Biochemist: Which surface of the target does this nanobody cover?

Structural biologist: A largely helical patch, with neighbouring strand and loop residues, on a Type VII secretion system protein EssD-like domain-containing protein from Eubacteriales. All structures and binding effects here are computed predictions, not laboratory measurements.

Biochemist: The target sequence is: MNGGVFETYSSLDSLGRCGVAFANVCKETMPTEPRGEIGSVKPTGWHTVRYDDLIDGMYLYNRCHLIGYQLTGENANDRNLITGTRFLNMEGMLPFENMVADYVEETGNHVLYRVTPDFQGNELVARGVQMEGYSVEDNGAGICFNVYAYNIQPGIEIDYLTGDSRRVG

The starting nanobody is: QLQLVESGGGLVQAGGSMRLSCAASGFTFTYRVGWHRQAPGKQRELVAKIRDGRIFYDDSVKGRFTISRDNTKNTVYLQMNSLKVEDTAVYYCAADVFGDPYLVSYWGQGTQVTVSS

Predicted starting complex, target first:
């Protein structure tokens, strides 16, 4: 099971969309450097749009890492970035990323971590992501999850085909 | 513009005490902050951390080291008591900035702690 350190990020498809990201997360994959800028990467369906009265931080979309920077140090890789709402990033994905990071740092063990974006048809923005985590050395006792996080923002309607958005109501 | 600066390292005799400080500029400690150390020829290892009020200590330092935070000074401390020669290492402060749309992890430059017998 512990077959060595790896990180894989699927090639972009014909529409430029991400596939599965999969890594054996451990201390060796975790960064020791500050995260660099990622503003030059524009994932499919990217829009710079603000809803100042609805969203802490104001911007609807974040450049969401499929596998978080704190886990693998992979920052400005277009195979690891999707257009995700601030809600997806901060409420959906981050708690699981933190759980994995804490476990690896505290135990020195490995976590198999796989993130699969859910693109339907020709949609440029994923409907959500599937996140799977499994701690290797303790056979899942520390980390064992398989969850789906929705790429939504409360109060905002998203056209997943294009990334266009509007306030609901 | 965002920085972590460690201080307080130096030479101390075994059994002694030392307090390390990590001052943040450009942000407030809001989420994860911790101390790591790297001894010569060894991999960097976690010593202690705080995330959302939960504190973790490595077994090798439990009962001897205390991590704390002073929000009025925007500073995190590592109080090290009953120091052993094995505690000799470069000590690094690390923090995650929470609430930034782009999650950022910062590391300091490190401060040397040398414990003599």
């Amino acid at each position: 099971m512990n077959g060595g350190v790896f990180e894989t990020y699927s090639s972009l498809d014909s529409l430029g969309r991400c596939g599965v990201a999969f890594a054996n997360v451990c201390k060796e994959t975790m960064p020791t450097e500050p995260r660099g800028e990622i503003g030059s990467v524009k994932p499919t369906g990217w829009h710079t749009v603000r809803y100042d009265d609805l969203i802490d931080g104001m911007y609807l979309y974040n450049r969401c890492h499929l596998i978080g920077y704190q886990l693998t140090g992979e920052n400005a890789n277009d195979r690891n970035l999707i257009t995700g709402t601030r809600f997806l990033n901060m409420e959906g994905m981050l708690p699981f990323e933190n759980m994995v990071a804490d476990y690896v740092e505290e135990t020195g063990n490995h976590v198999l971590y796989r993130v699969t974006p859910d693109f339907q048809g020709n949609e440029l923005v994923a409907r959500g992501v599937q996140m799977e985590g499994y701690s290797v050395e303790d056979n899942g006792a520390g980390i064992c999850f398989n969850v789906y996080a929705y790429n939504i923002q409360p109060g905002i309607e998203i056209d997943y085909l294009t990334g266009d958005s509007r306030r609901v109501g | 513009q965002l920085q972590l600066v460690e201080s307080g390292g130096g030479l101390v005799q075994a059994g002694g005490s030392m307090r390390l400080s990590c001052a943040a500029s450009g942000f407030t400690f809001t989420y994860r902050v911790g101390w790591h150390r790297q001894a010569p020829g060894k991999q960097r290892e976690l010593v202690a951390k705080i995330r959302d009020g939960r504190i973790f200590y490595d077994d090798s330092v439990k009962g001897r080291f205390t991590i704390s935070r002073d929000n009025t000074k925007n500073t995190v401390y590592l109080q090290m008591n009953s120091l052993k020669v094995e505690d000799t290492a470069v000590y690094y402060c690390a923090a995650d900035v929470f609430g930034d749309p782009y999650l950022v992890s910062y590391w300091g430059q490190g401060t040397q702690v040398t414990v003599s017998s």

Numbering runs sequentially along each chain, with no antibody scheme. Each candidate is compared with the parent sequence, meaning the best design so far. What does F56R in CDR2 do?

Structural biologist: It is predicted to be very harmful. The binder's Phe56 rests against target Glu106, whereas with arginine the nanobody has no reliable placement. A positive charge might seem to suit glutamate, but the ring's packing may matter more here. Phenylalanine stays.

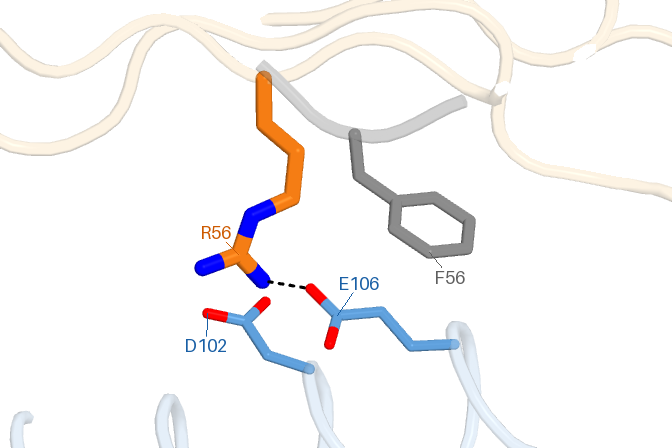
F56R beside target Asp102 and Glu106, with the old side chain gray, the new one orange and target residues blue. The close-ups each come from a single predicted structure, whose polar contacts are dashed; the text counts only contacts that most of the models share.

Biochemist: What about L103E, in CDR3?

Structural biologist: That mutation is predicted to be harmful and is dropped. The binder's Leu103 only grazes target Gln70 and Leu94, yet glutamate leaves the binding geometry uncertain. Putting a charge near a hydrophobic side chain could be costly.

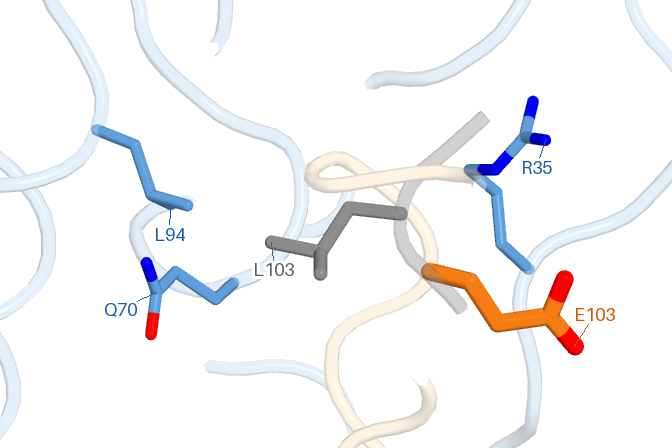
L103E with target Arg35, Gln70 and Leu94.

Biochemist: And K49Y, in CDR2?

Structural biologist: The predicted effect is severely harmful, so lysine remains. The binder's Lys49 forms salt bridges with target Asp102, Glu105 and Glu106, and also lies against Glu106. Tyrosine yields no trustworthy complex, plausibly because a neutral ring cannot balance that acidic cluster.

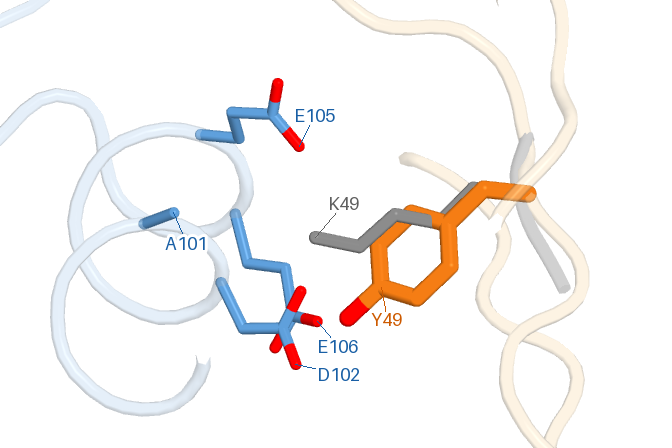
K49Y laid onto the earlier design's pose, with target Ala101, Asp102, Glu105 and Glu106.

Biochemist: How does G99E in CDR3 fare?

Structural biologist: It is predicted to be helpful and joins the parent sequence. The binder's Gly99 just brushes target Arg86, while Glu99 forms a salt bridge with target Arg35.

The nanobody also shifts. Its Arg32 trades a salt bridge with target Glu105 for one with Asp102 and a hydrogen bond to Gln70. Its Arg51 gains a salt bridge with target Glu106, and both its Tyr31 and Arg51 lose hydrogen bonds to target Asn98. The benefit could come from the new charge pair, the repositioning or both.

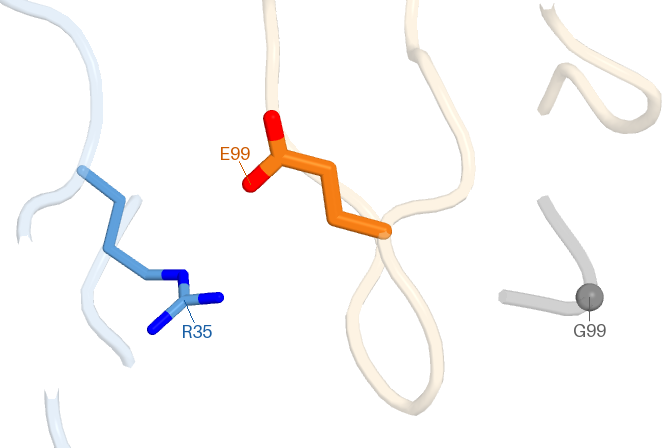
G99E and target Arg35, with the old binder laid onto the new pose.

Biochemist: What happens with L103M in CDR3?

Structural biologist: Methionine is predicted to be harmful, so leucine stays. The side chain's packing moves from target Leu94 to Gln70, and the binder's Asp96 ends up near the similarly charged target Glu105. Both the lost hydrophobic contact and that repulsion may contribute.

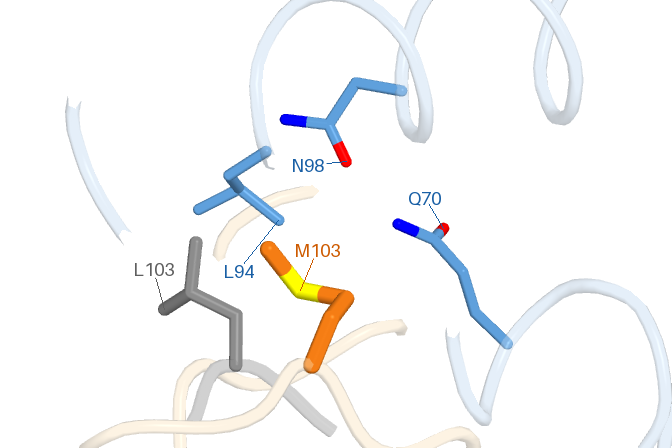
L103M with target Gln70, Leu94 and Asn98.

Biochemist: And P101S, in the same loop?

Structural biologist: This candidate is set aside because serine is predicted to be harmful. It keeps proline's backbone hydrogen bond to target Asn89, but replaces packing against target Asn62 with a hydrogen bond to Arg86. The binder's Asp100 loses its salt bridge to that arginine.

Elsewhere in the binder, Arg54 replaces Arg51 in pairing with target Glu106, Phe98 replaces Leu103 against target Leu94, and Tyr31 regains its hydrogen bond to target Asn98. No single cause stands out among these exchanges.

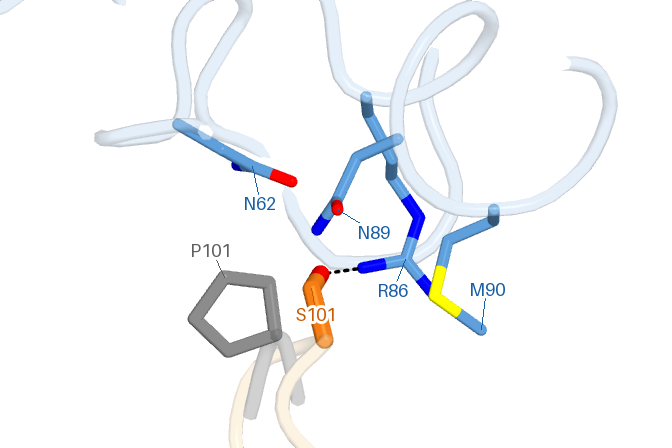
P101S among target Asn62, Arg86, Asn89 and Met90.

Biochemist: What does F98M do in CDR3?

Structural biologist: It is predicted to be helpful and is carried forward. Both side chains sit against target Met90, though flexible methionine may fit more easily than a rigid ring. The binder's Lys49 and Arg51 gain packing against target Asp102 and Asn98, respectively, and its Arg54 pairs with target Glu106. In exchange, its Tyr31 leaves target Asn98, and its Arg32 loses the links to target Gln70 and Asp102.

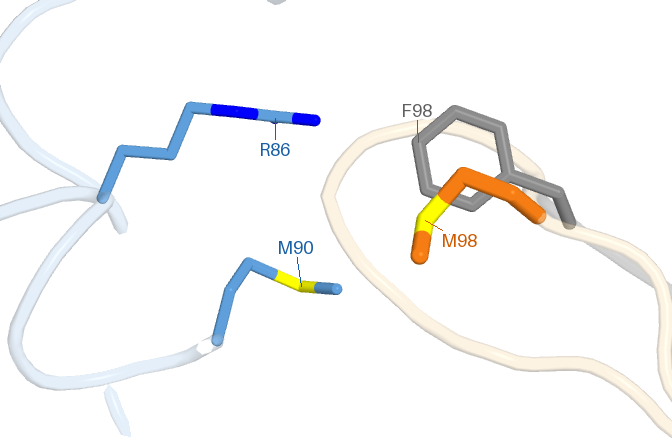
F98M beside target Arg86 and Met90.

Biochemist: How about L103F on that parent sequence?

Structural biologist: Strongly harmful, according to the prediction, so it is not kept. Phenylalanine contacts target Leu94 as leucine does, but the binder's His36 loses a hydrogen bond to target Glu105, and its Lys49 stops packing against target Asp102. The bulkier ring may disturb how the rest of the nanobody sits.

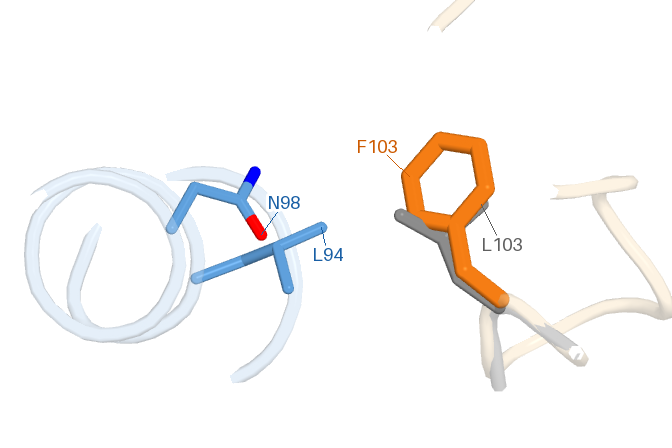
L103F with target Leu94 and Asn98.

Biochemist: Back in CDR2, what about K49I?

Structural biologist: Isoleucine is predicted to be very harmful, and lysine is retained. The binder's Lys49 lies against target Asp102 and Glu106 and forms salt bridges with both and with Glu105. With isoleucine, no dependable arrangement emerges. As with tyrosine, the missing positive charge is the likely problem.

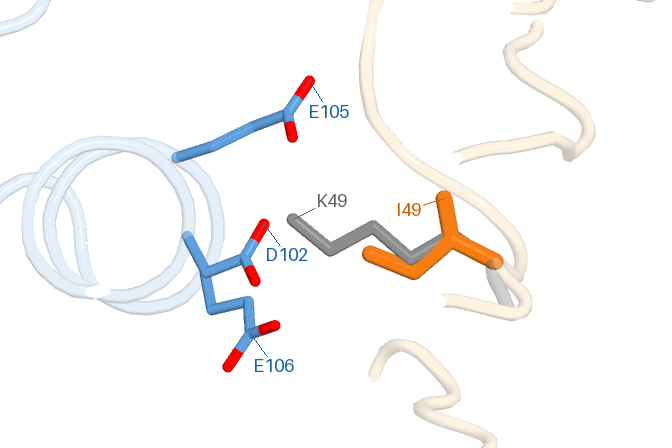
K49I laid onto the earlier design's pose, with target Asp102, Glu105 and Glu106.

Biochemist: What is the effect of P101A in CDR3?

Structural biologist: It is predicted to be harmless, with no clear gain, so the parent sequence keeps proline. Alanine preserves the packing against target Asn62 and the backbone hydrogen bond to Asn89, suggesting that the ring is dispensable. The binder's Asp100 loses its salt bridge with target Arg86 at no evident cost.

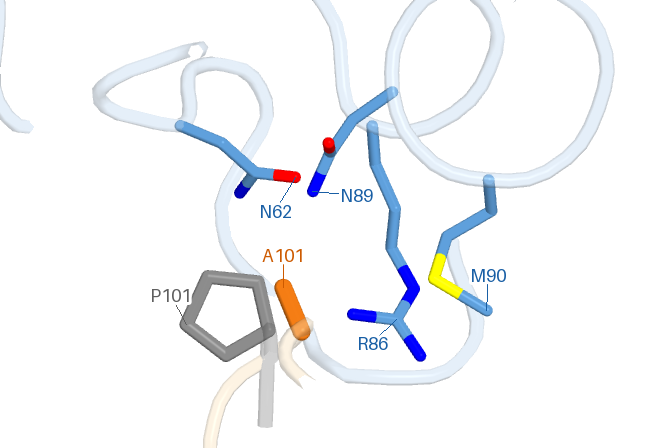
P101A among target Asn62, Arg86, Asn89 and Met90.

Biochemist: And next door, D100G?

Structural biologist: That is predicted to be harmful, so aspartate stays. Its salt bridge with target Arg86 gives way to a backbone hydrogen bond with the same residue. Since P101A tolerates losing that bridge, the contacts are an incomplete explanation. Glycine may also make the loop too flexible.

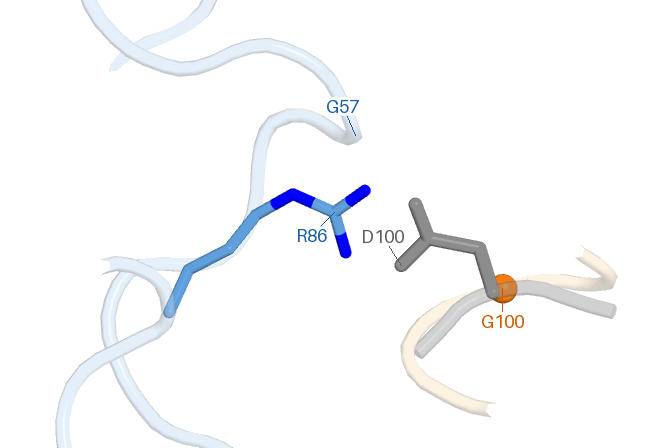
D100G with target Gly57 and Arg86.

Biochemist: What comes of Y102A, also in CDR3?

Structural biologist: The mutation is predicted to be helpful, and this candidate becomes the parent sequence. The binder's Tyr102 leans on target Arg35 and hydrogen bonds to the backbone of target Arg63, whereas alanine nestles against target Tyr69. The binder's Glu99 and Asp100 gain backbone hydrogen bonds to target Arg35, and its Tyr31 meets target Met90. A small side chain may give the loop room to settle.

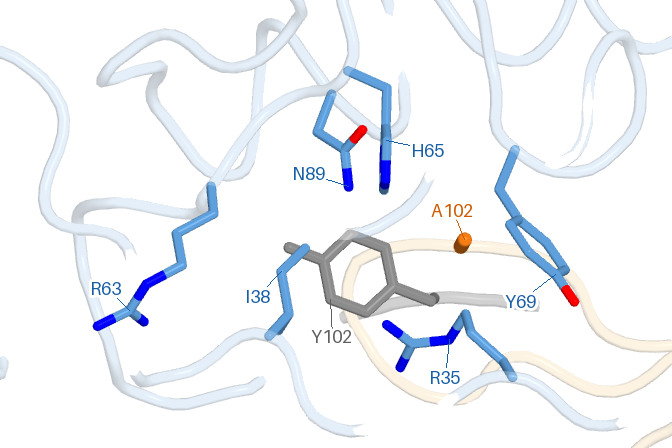
Y102A amid target Arg35, Ile38, Arg63, His65, Tyr69 and Asn89.

Biochemist: What about A102M at that position?

Structural biologist: It is predicted to be harmful, and alanine remains. Methionine reaches target Arg35 and His65 as well as Tyr69, and the binder's Glu99 gains a salt bridge with that arginine. However, the binder's Asp100 loses its backbone hydrogen bond there, and its Tyr31 and Leu46 come away from target Met90 and Glu106, respectively. Bulk here seems to compromise the fit elsewhere.

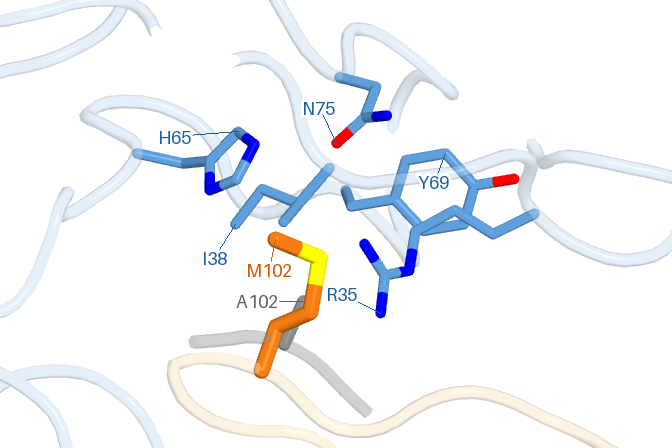
A102M amid target Arg35, Ile38, His65, Tyr69 and Asn75.

Biochemist: In CDR1, how does R32K compare?

Structural biologist: The swap is predicted to be harmless, leaving things about level, and arginine stays. Either residue forms a salt bridge with target Glu105, so charge probably matters more than the exact shape.

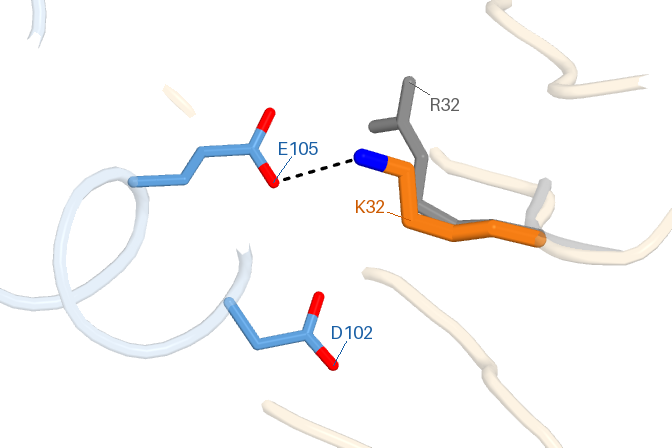
R32K beside target Asp102 and Glu105.

Biochemist: And P101D in CDR3?

Structural biologist: Also predicted to be harmless, without displacing the parent sequence. Proline here contacts target Ile38 and Arg63. Aspartate instead touches and hydrogen bonds to target Asn62 and bonds to the backbone of Arg63, while keeping the backbone hydrogen bond to Asn89. The binder's Val104 takes over from its Ala102 against target Tyr69, and its Asp100 loses the salt bridge with target Arg86. Gains and losses appear to cancel.

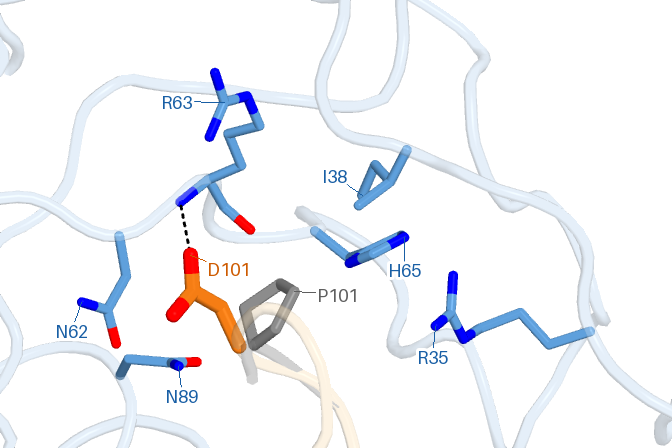
P101D amid target Arg35, Ile38, Asn62, Arg63, His65 and Asn89.

Biochemist: What does L103E do in the current parent sequence?

Structural biologist: Here it is predicted to be very harmful and is rejected. The binder's Leu103 sits against target Leu94, while the glutamate variant cannot be positioned with confidence. A carboxylate is presumably a poor partner for that nonpolar surface.

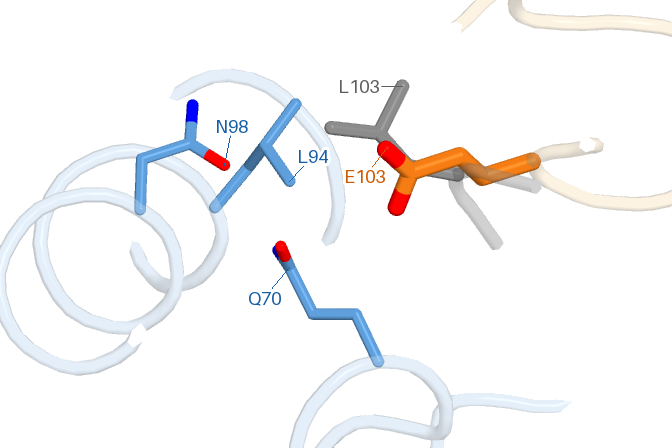
L103E laid onto the earlier design's pose, with target Gln70, Leu94 and Asn98.

Biochemist: Which candidate ranks best overall?

Structural biologist: The one carrying F98M, G99E and Y102A. It is predicted to be far better than the start, with a confidently modelled interface.

Its sequence is: QLQLVESGGGLVQAGGSMRLSCAASGFTFTYRVGWHRQAPGKQRELVAKIRDGRIFYDDSVKGRFTISRDNTKNTVYLQMNSLKVEDTAVYYCAADVMEDPALVSYWGQGTQVTVSS

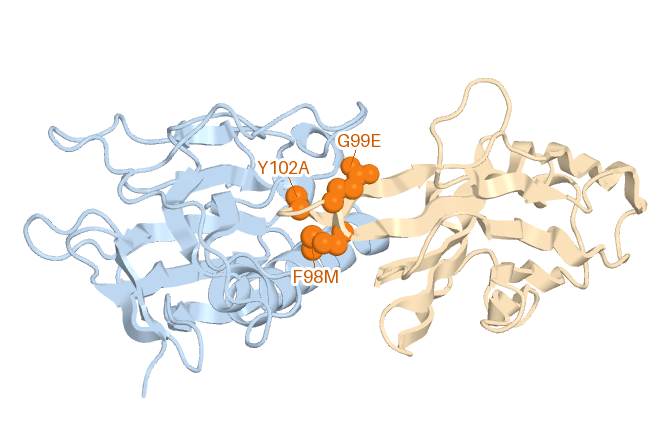
The whole final complex, with the target pale blue, the binder pale orange and the side chains changed by F98M, G99E and Y102A as orange spheres.

Biochemist: So what does this target want from a binder?

Structural biologist: The predictions favor positive charge facing the target's helical Asp102, Glu105 and Glu106. The binder supplies it through Lys49, supported by Arg51, Arg54 and either arginine or lysine at 32, with Phe56 and framework Leu46 packing alongside. Against target Met90 and Leu94, they favor nonpolar side chains of a particular shape: methionine at binder position 98 and leucine at 103.

Near target Arg35 and Arg86, the preferred binder loop has acidic residues at 99 and 100, followed by a small alanine at 102 against target Tyr69. Binder position 101 keeps its backbone bond to target Asn89 and accepts proline, alanine or aspartate, although serine fares worse in an earlier parent sequence.

In the binder, the predictions argue against uncharged replacements at 49, arginine at 56, glycine at 99 or 100, bulk at 102, and glutamate, methionine or phenylalanine at 103.